# Designing a minibinder for an Enterococcus pyridoxamine 5'-phosphate oxidase putative domain-containing protein

Target sequence: MSNRRKKENTCNELVVIMTTNAMRFPEVQAFWKPCRKLNTYSMLFCMEEEDLIASCLKANPRGSVCIFNLETEHVLLLKGIFTQVKVTKLQLEDYFVQYEEMKQRMTPIVFEFQSLTKEELTIY

Starting binder: DAEERRRRVRALFRQLLRVFEREGPDSPRLRRVAERILREFGADPDAFPFDPDEFDSVRDVVNAILLFAIANGDAAIFHAVFVGSQ

Structure prediction before any mutation:
């Protein structure tokens, strides 16, 4: 029986959601662990239903995802649509490595992000 | 204005790289440049946990700055610096 591998987080990517609240003011949140890339243009985000960003995304599904590759100093700016999706408990456990640590303290809500545009930038 | 702030932030990140290369992670100048970047994002630099022992490379410093700015800074400034380039 193989030992469970714990991926040491020497993360070279920082994933950030940028959106607006109901008053049209900008909001930003970093997503380190409860994020799963599905492909180049889409990813899943697991967050707390009570998070401000969750209410922002319910009210305004258009937003941006900024991926900072700290190793290459490149930034990938994706603009697109967030859609709330229903996932099973088994899918949460499979998709989000850190879900077991979180599920005791959060009411999970999942959004799927689909990119409409892509822009590459640099940090400097 | 937003374009001028973006230019200042980029220049400060370049300075951060140069200082790290010349003086390493335990440099008072590196700390001061990091604090100036945080001020540009509207974050309180006095609250920033500058820990040189955690910085194996300048990338660790950049990551720490960005995470702190996202959590404690002004979201409008963050948007202007990284999204406002349309």
């Amino acid at each position: 029986m193989s030992n469970r591998r714990k991926k040491e987080n020497t993360c070279n990517e920082l994933v950030v959601i940028m959106t607006t609240n109901a008053m049209r003011f900008p909001e930003v949140q970093a997503f380190w662990k409860p994020c799963r890339k599905l492909n180049t243009y889409s990813m899943l985000f697991c967050m707390e239903e009570e998070d401000l960003i969750a209410s922002c995304l319910k009210a305004n599904p258009r937003g941006s995802v900024c991926i900072f590759n700290l190793e290459t100093e490149h930034v990938l700016l994706l603009k697109g649509i967030f859609t709330q999706v229903k996932v099973t408990k088994l899918q949460l456990e499979d998709y989000f490595v850190q879900y077991e640590e979180m599920k005791q303290r959060m009411t999970p809500i999942v959004f799927e992000f689909q990119s409409l545009t892509k822009e590459e930038l640099t940090i400097y | 204005d937003a374009e001028e702030r973006r230019r200042r932030v980029r220049a400060l990140f370049r300075q951060l790289l140069r200082v790290f290369e010349r003086e390493g992670p335990d440099s008072p100048r590196l700390r001061r440049v990091a604090e100036r970047i945080l001020r540009e994002f509207g974050a309180d630099p006095d609250a920033f946990p500058f820990d040189p022992d955690e910085f194996d490379s300048v990338r660790d410093v950049v990551n720490a700055i960005l995470l702190f700015a996202i959590a404690n800074g002004d979201a409008a400034i963050f948007h202007a610096v990284f999204v406002g380039s349309q």

All structures and binding outcomes here are computed predictions, not laboratory measurements.

## Step 1

Problem: How do binder mutations L17E (helix 1) and V83A (helix 4) compare with the starting baseline?

Solution: Computed binding goes up, and both are kept. Glu17 still rests against target Tyr124, despite approaching the like-charged Glu73. Ala83 only grazes target Met18, which Val83 packed against. Elsewhere, binder Val62 gains target Ile123 and binder Leu67 gains Trp32, so the benefit may be indirect.

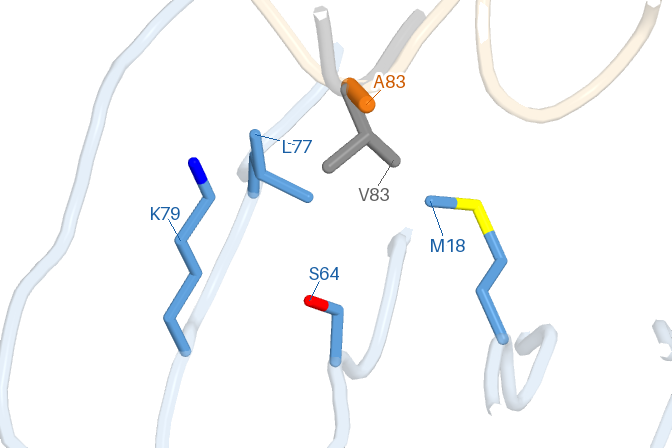
V83A near target Met18, Leu77 and Lys79, with the old side chain gray, the new orange and target residues blue. Only one of the repeated predictions is pictured each time, with dashes for its possible hydrogen bonds; the text goes by what most predictions agree on, which may be fewer bonds.

## Step 2

Problem: What do L66V (helix 3), A76S (helix 4) and S85N (loop) do together?

Solution: Predicted binding is far weaker, with no reliable placement of the binder. Leu66 packed against target Leu14 and Phe68, which the shorter valine may not reach. Ala76 touched target Pro26, and Ser85 skimmed Glu119. Any of the three mutations could be responsible.

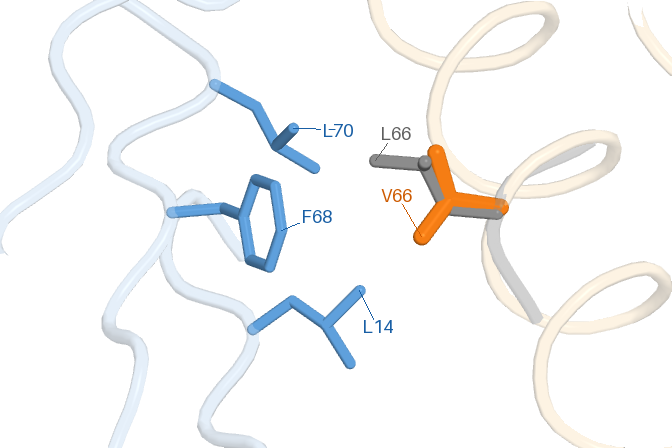
L66V overlaid on the baseline pose, near target Leu14, Phe68 and Leu70.

## Step 3

Problem: What about the loop mutation S85L alone?

Solution: It underperforms badly in silico, and the binding mode becomes uncertain. Ser85's faint contact with target Glu119 does not explain this.

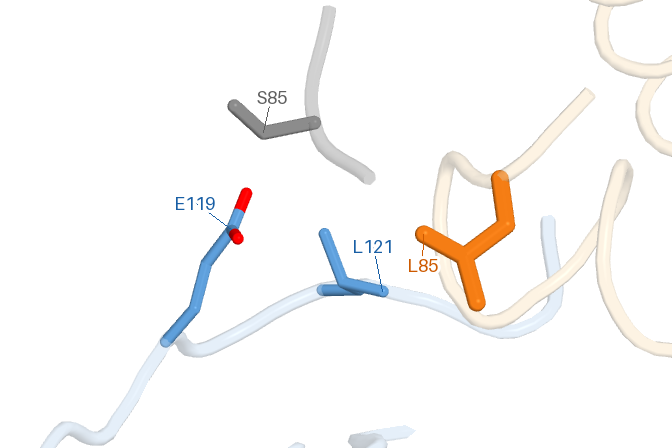
S85L overlaid on the baseline pose, near target Glu119 and Leu121.

## Step 4

Problem: How do N63H and L67V (helix 3) fare with A83R?

Solution: Computed binding drops sharply, leaving no dependable pose. Asn63 lay against target Leu70, Leu67 against Leu14 and Trp32, and Ala83 only brushed the target. Shortening Leu67 may loosen hydrophobic packing, but its effect is not isolated.

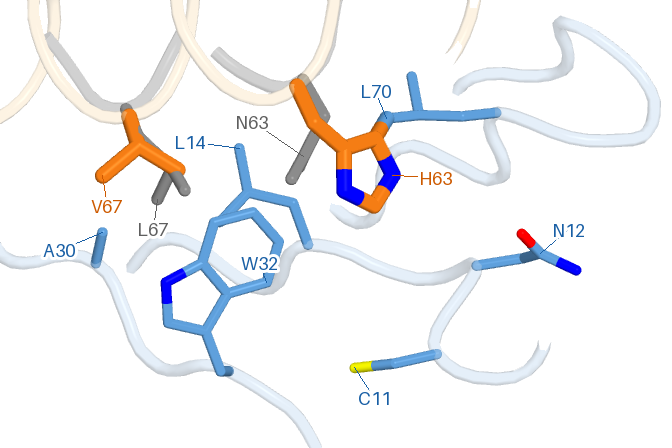
N63H and L67V near target Leu14, Trp32 and Leu70.

## Step 5

Problem: What follows from E17D with N63L and A71E in helix 3?

Solution: The trio is predicted to strengthen binding and joins the baseline. Where Asn63 touched only target Leu70, Leu63 also reaches Leu14 and Trp32, plausibly suiting this nonpolar patch. Asp17 adds a hydrogen bond to target Tyr124, while position 71 makes no lasting contact before or after. The credit cannot be divided.

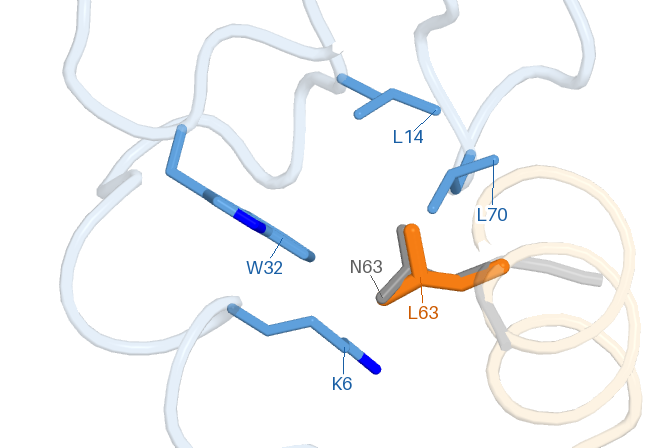
N63L near target Leu14, Trp32 and Leu70.

## Step 6

Problem: What happens with D17R and the loop mutation E54D?

Solution: The pair is computed to be highly unfavorable, and the complex cannot be placed with confidence. Asp17 packed against and hydrogen-bonded to target Tyr124; Glu54 had no persistent contact. Arginine might be expected to suit nearby target Glu73, so simple charge pairing does not explain the result.

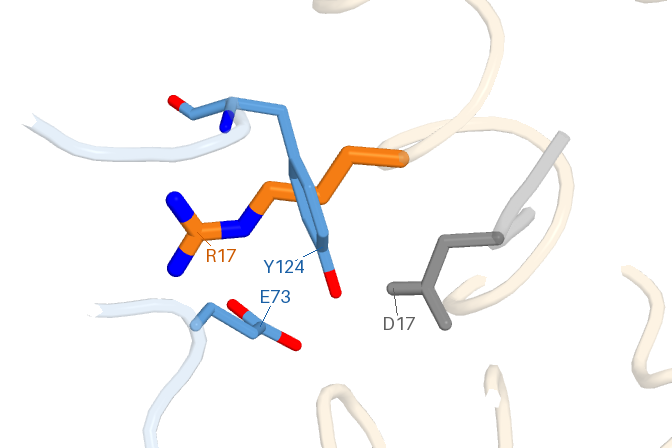
D17R overlaid on the baseline pose, near target Glu73 and Tyr124.

## Step 7

Problem: How does the baseline respond to L66A, I70H (helix 3) and A75S (helix 4)?

Solution: Predicted binding weakens greatly, and no clear pose emerges. Leu66 covered target Leu14 and Phe68, Ile70 lay across Val16 and Val28 through Ala30, and Ala75 met Pro26 through Val28. Smaller or more polar replacements probably erode this largely hydrophobic packing.

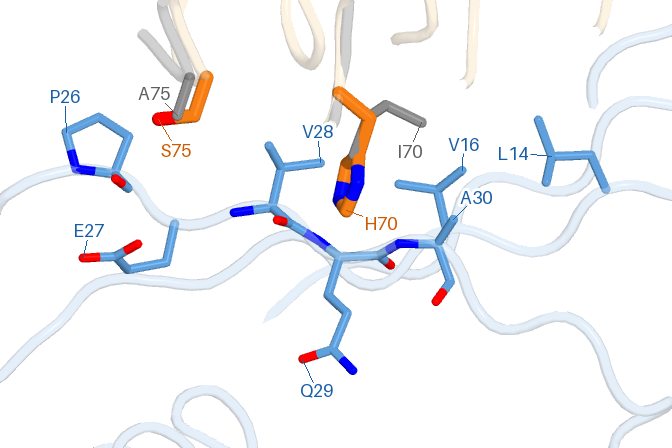
I70H and A75S overlaid on the baseline pose, near target Val16 and Pro26 through Ala30.

## Step 8

Problem: What is the effect of V62A and A64Q, both in helix 3?

Solution: Computed binding goes down. Ala62 loses the contact Val62 made with target Ile123, while neither residue at position 64 steadily touches the target. The lost nonpolar contact is the likelier cause.

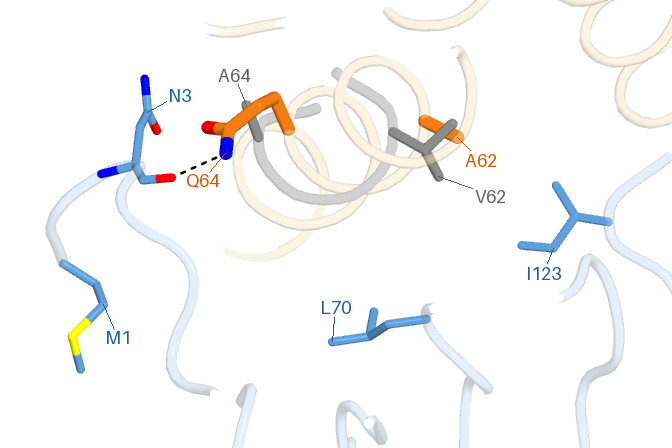
V62A and A64Q with target Leu70 and Ile123.

## Step 9

Problem: What does I70R do by itself?

Solution: It is predicted to weaken binding severely, and the binder finds no convincing position. Ile70 sat on target Val16, Val28, Gln29 and Ala30. This mostly nonpolar surface probably accommodates a long, charged side chain poorly.

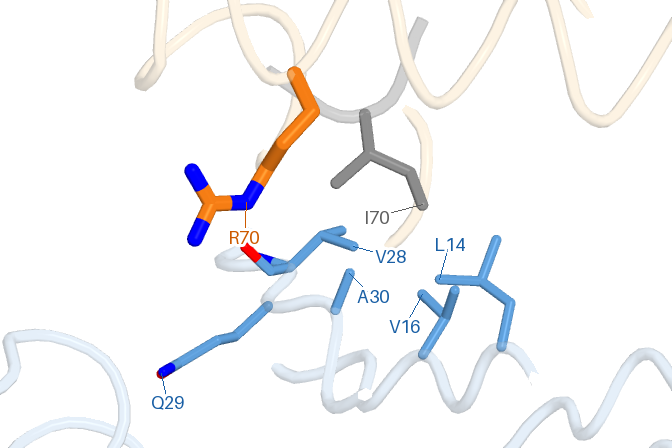
I70R near target Val16, Val28, Gln29 and Ala30.

## Step 10

Problem: How does F82W in helix 4 compare?

Solution: It outperforms the baseline in silico and is carried forward. Trp82 keeps Phe82's contacts with target Cys66 and Phe68 and adds Val75, so the larger ring seems to cover more hydrophobic surface. Binder Ala83 also trades target Met18 for Leu77.

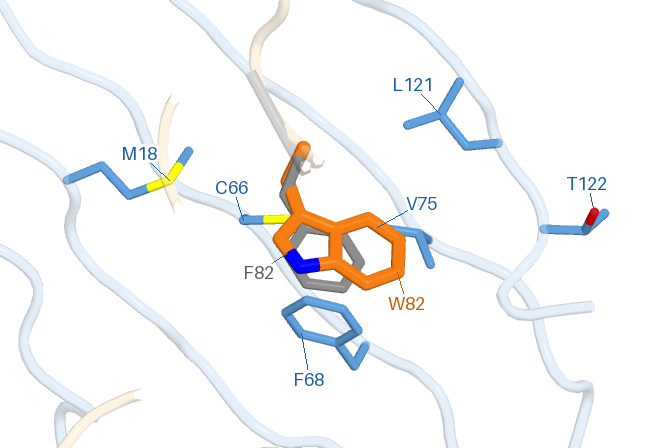
F82W near target Cys66, Phe68 and Val75.

## Step 11

Problem: What comes of pairing V62H with W82K?

Solution: Predicted binding is much weaker, with no trustworthy pose. Val62 packed against target Ile123, and Trp82 against Cys66, Phe68 and Val75. Polar histidine and charged lysine likely suit these oily surfaces poorly, though neither is tested alone.

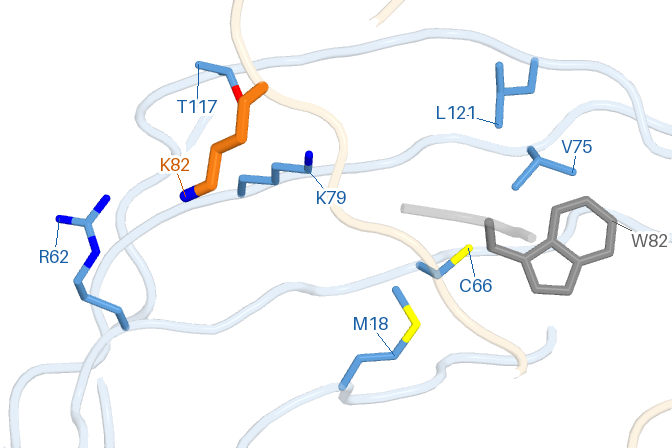
W82K overlaid on the baseline pose, near target Met18, Cys66 and Val75.

## Step 12

Problem: How do D56E (loop) and A83P fare?

Solution: Computed binding falls steeply, and the docking becomes unreliable. Asp56 only grazed target Arg4, whereas Ala83 packed on Leu77 and hydrogen-bonded through its backbone to Lys79. Proline, lacking a backbone amide hydrogen, may distort helix 4 and disturb those contacts.

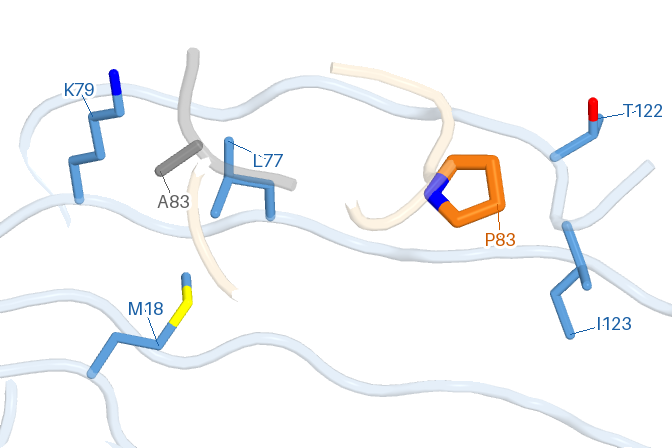
A83P overlaid on the baseline pose, near target Met18, Leu77 and Lys79.

## Step 13

Problem: What results from R14D (helix 1), D56N and A83R?

Solution: The variant underperforms by a wide margin in silico. Arg14 packed against target Tyr124 and hydrogen-bonded to its backbone; Asp14 scarcely reaches it. Since Tyr124 ends the chain shown, its carboxylate may repel aspartate. Arg83 only skims target Leu77 and Lys79, losing the backbone hydrogen bond. Asn56 drifts from target Arg4, and binder Ala75 loses Val28. These losses may add up.

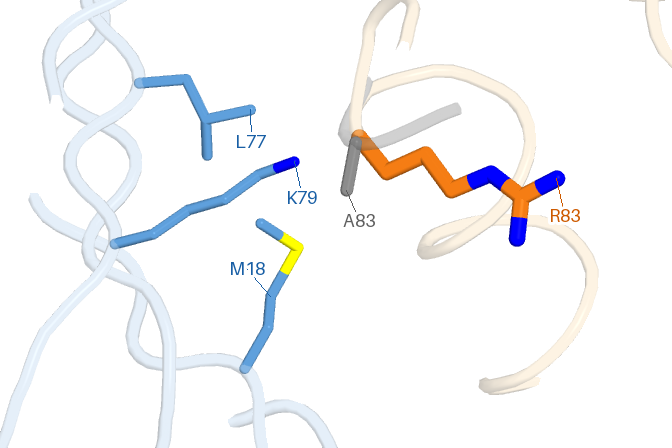
A83R near target Met18, Leu77 and Lys79.

## Step 14

Problem: What do R6Y and F13Y do in helix 1?

Solution: Predicted binding is essentially unchanged, so the baseline stays. Arg6 hardly touched the target, while Tyr6 packs against its Leu121 and hydrogen-bonds to the Thr122 backbone. Tyr13 retains Phe13's contacts with target Ile123 and Tyr124. Extra contacts bring no evident gain.

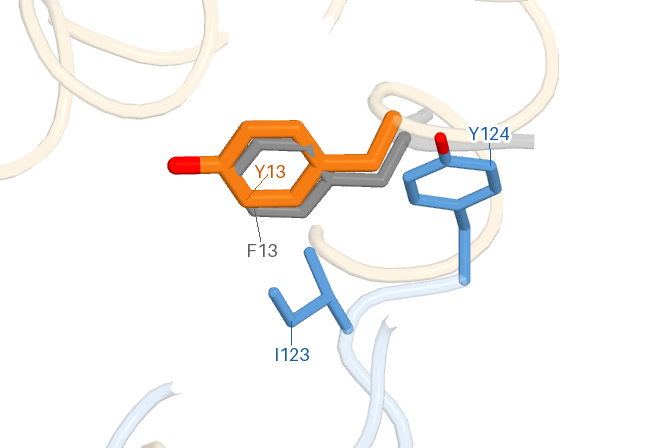
F13Y near target Ile123 and Tyr124.

## Step 15

Problem: How does the combination of D17Y and A83L compare?

Solution: Computed binding holds level, and neither mutation is kept. Tyr17, like Asp17, lies against target Tyr124. Leu83 keeps target Leu77 and also packs on Met18, Ser64 and Lys79, but lacks Ala83's backbone hydrogen bond. Binder Arg59 gains target Glu71. Gains and losses may cancel.

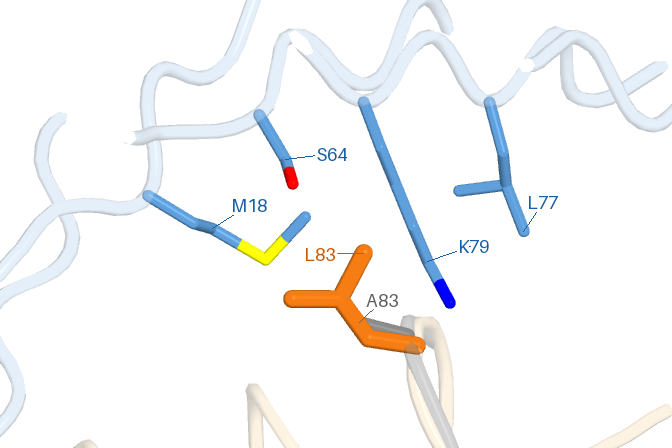
A83L near target Met18, Ser64, Leu77 and Lys79.

## Step 16

Problem: What happens with R59E and L63M (helix 3) plus F78W (helix 4)?

Solution: The set is computed to be strongly unfavorable, leaving the arrangement unresolved. Arg59 touched target Leu70, Leu63 touched Leu14 and Leu70, and Phe78 nestled among Val16, Met18, Val28 and Phe68. Tryptophan may overfill that site, or Glu59 may repel target Glu71.

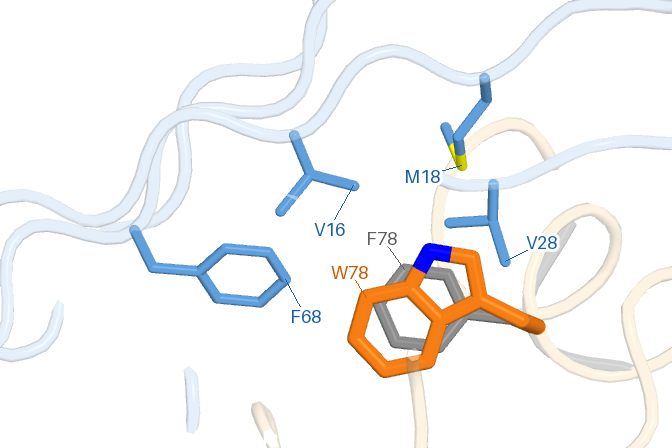
F78W overlaid on the baseline pose, near target Val16, Met18, Val28 and Phe68.

## Step 17

Problem: What does F13Y do alongside A83Y?

Solution: Predicted binding is weaker. Tyr13 preserves the contacts with target Ile123 and Tyr124. Tyr83 keeps the backbone hydrogen bond to target Lys79 but exchanges Leu77 for Met18, Ser64 and Lys79 packing. Binder Arg59 gains target Glu71, while binder Arg14 loses its hydrogen bond to Tyr124. As F13Y appears in the neutral step 14, the bulky Tyr83 is the likelier cause.

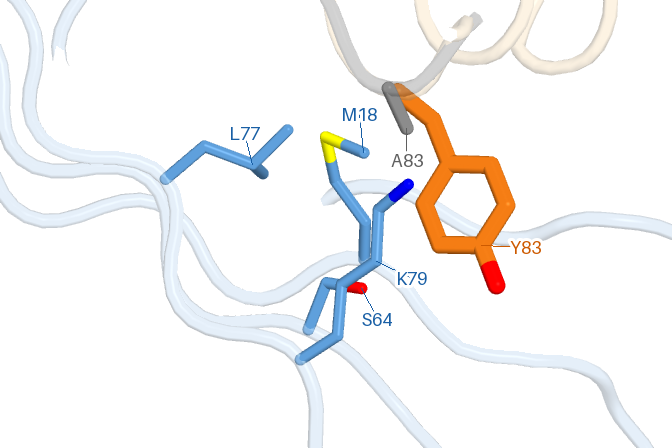
A83Y near target Met18, Ser64, Leu77 and Lys79.

## The final design

The best design comes from step 10 and carries L17D, N63L, A71E, F82W and V83A. Its modelled interface is confident, and its predicted binding is far stronger than the starting binder's.

Final binder: DAEERRRRVRALFRQLDRVFEREGPDSPRLRRVAERILREFGADPDAFPFDPDEFDSVRDVVLAILLFAIENGDAAIFHAVWAGSQ

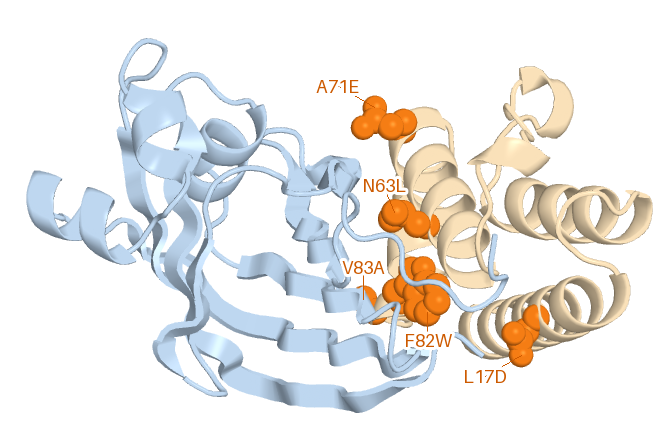
The whole final complex, with the target pale blue, the binder pale orange and mutated side chains as orange spheres.

## What this target wants

The predictions favor hydrophobic side chains against the target's strands. In binder helix 3, Leu63, Leu66 and Leu67 gather around target Leu14, and Ile70 covers Val16 and Val28. In helix 4, small Ala75 fits against target Pro26 through Val28, Phe78 fills the site between Val16, Met18 and Phe68, and Trp82 spans Cys66, Phe68 and Val75. Binder His79, never varied, hydrogen-bonds to the target backbone at Thr19 and Glu27.

At the target's tail, the predictions favor binder Val62 against Ile123, an aromatic ring at position 13, and Arg10 and Arg14 bonding to the backbone of Thr122 and Tyr124. Binder position 17 appears to accept varied residues, and position 83 alanine or leucine.

The clearest mutations to avoid are I70R and S85L, each predicted to be very damaging alone. Combined mutations also argue, less directly, against shrinking binder residues 62, 66 or 67, placing charge at 82, enlarging Phe78, reversing the charge of Arg14 or Arg59, and putting arginine at 17 or arginine, proline or tyrosine at 83.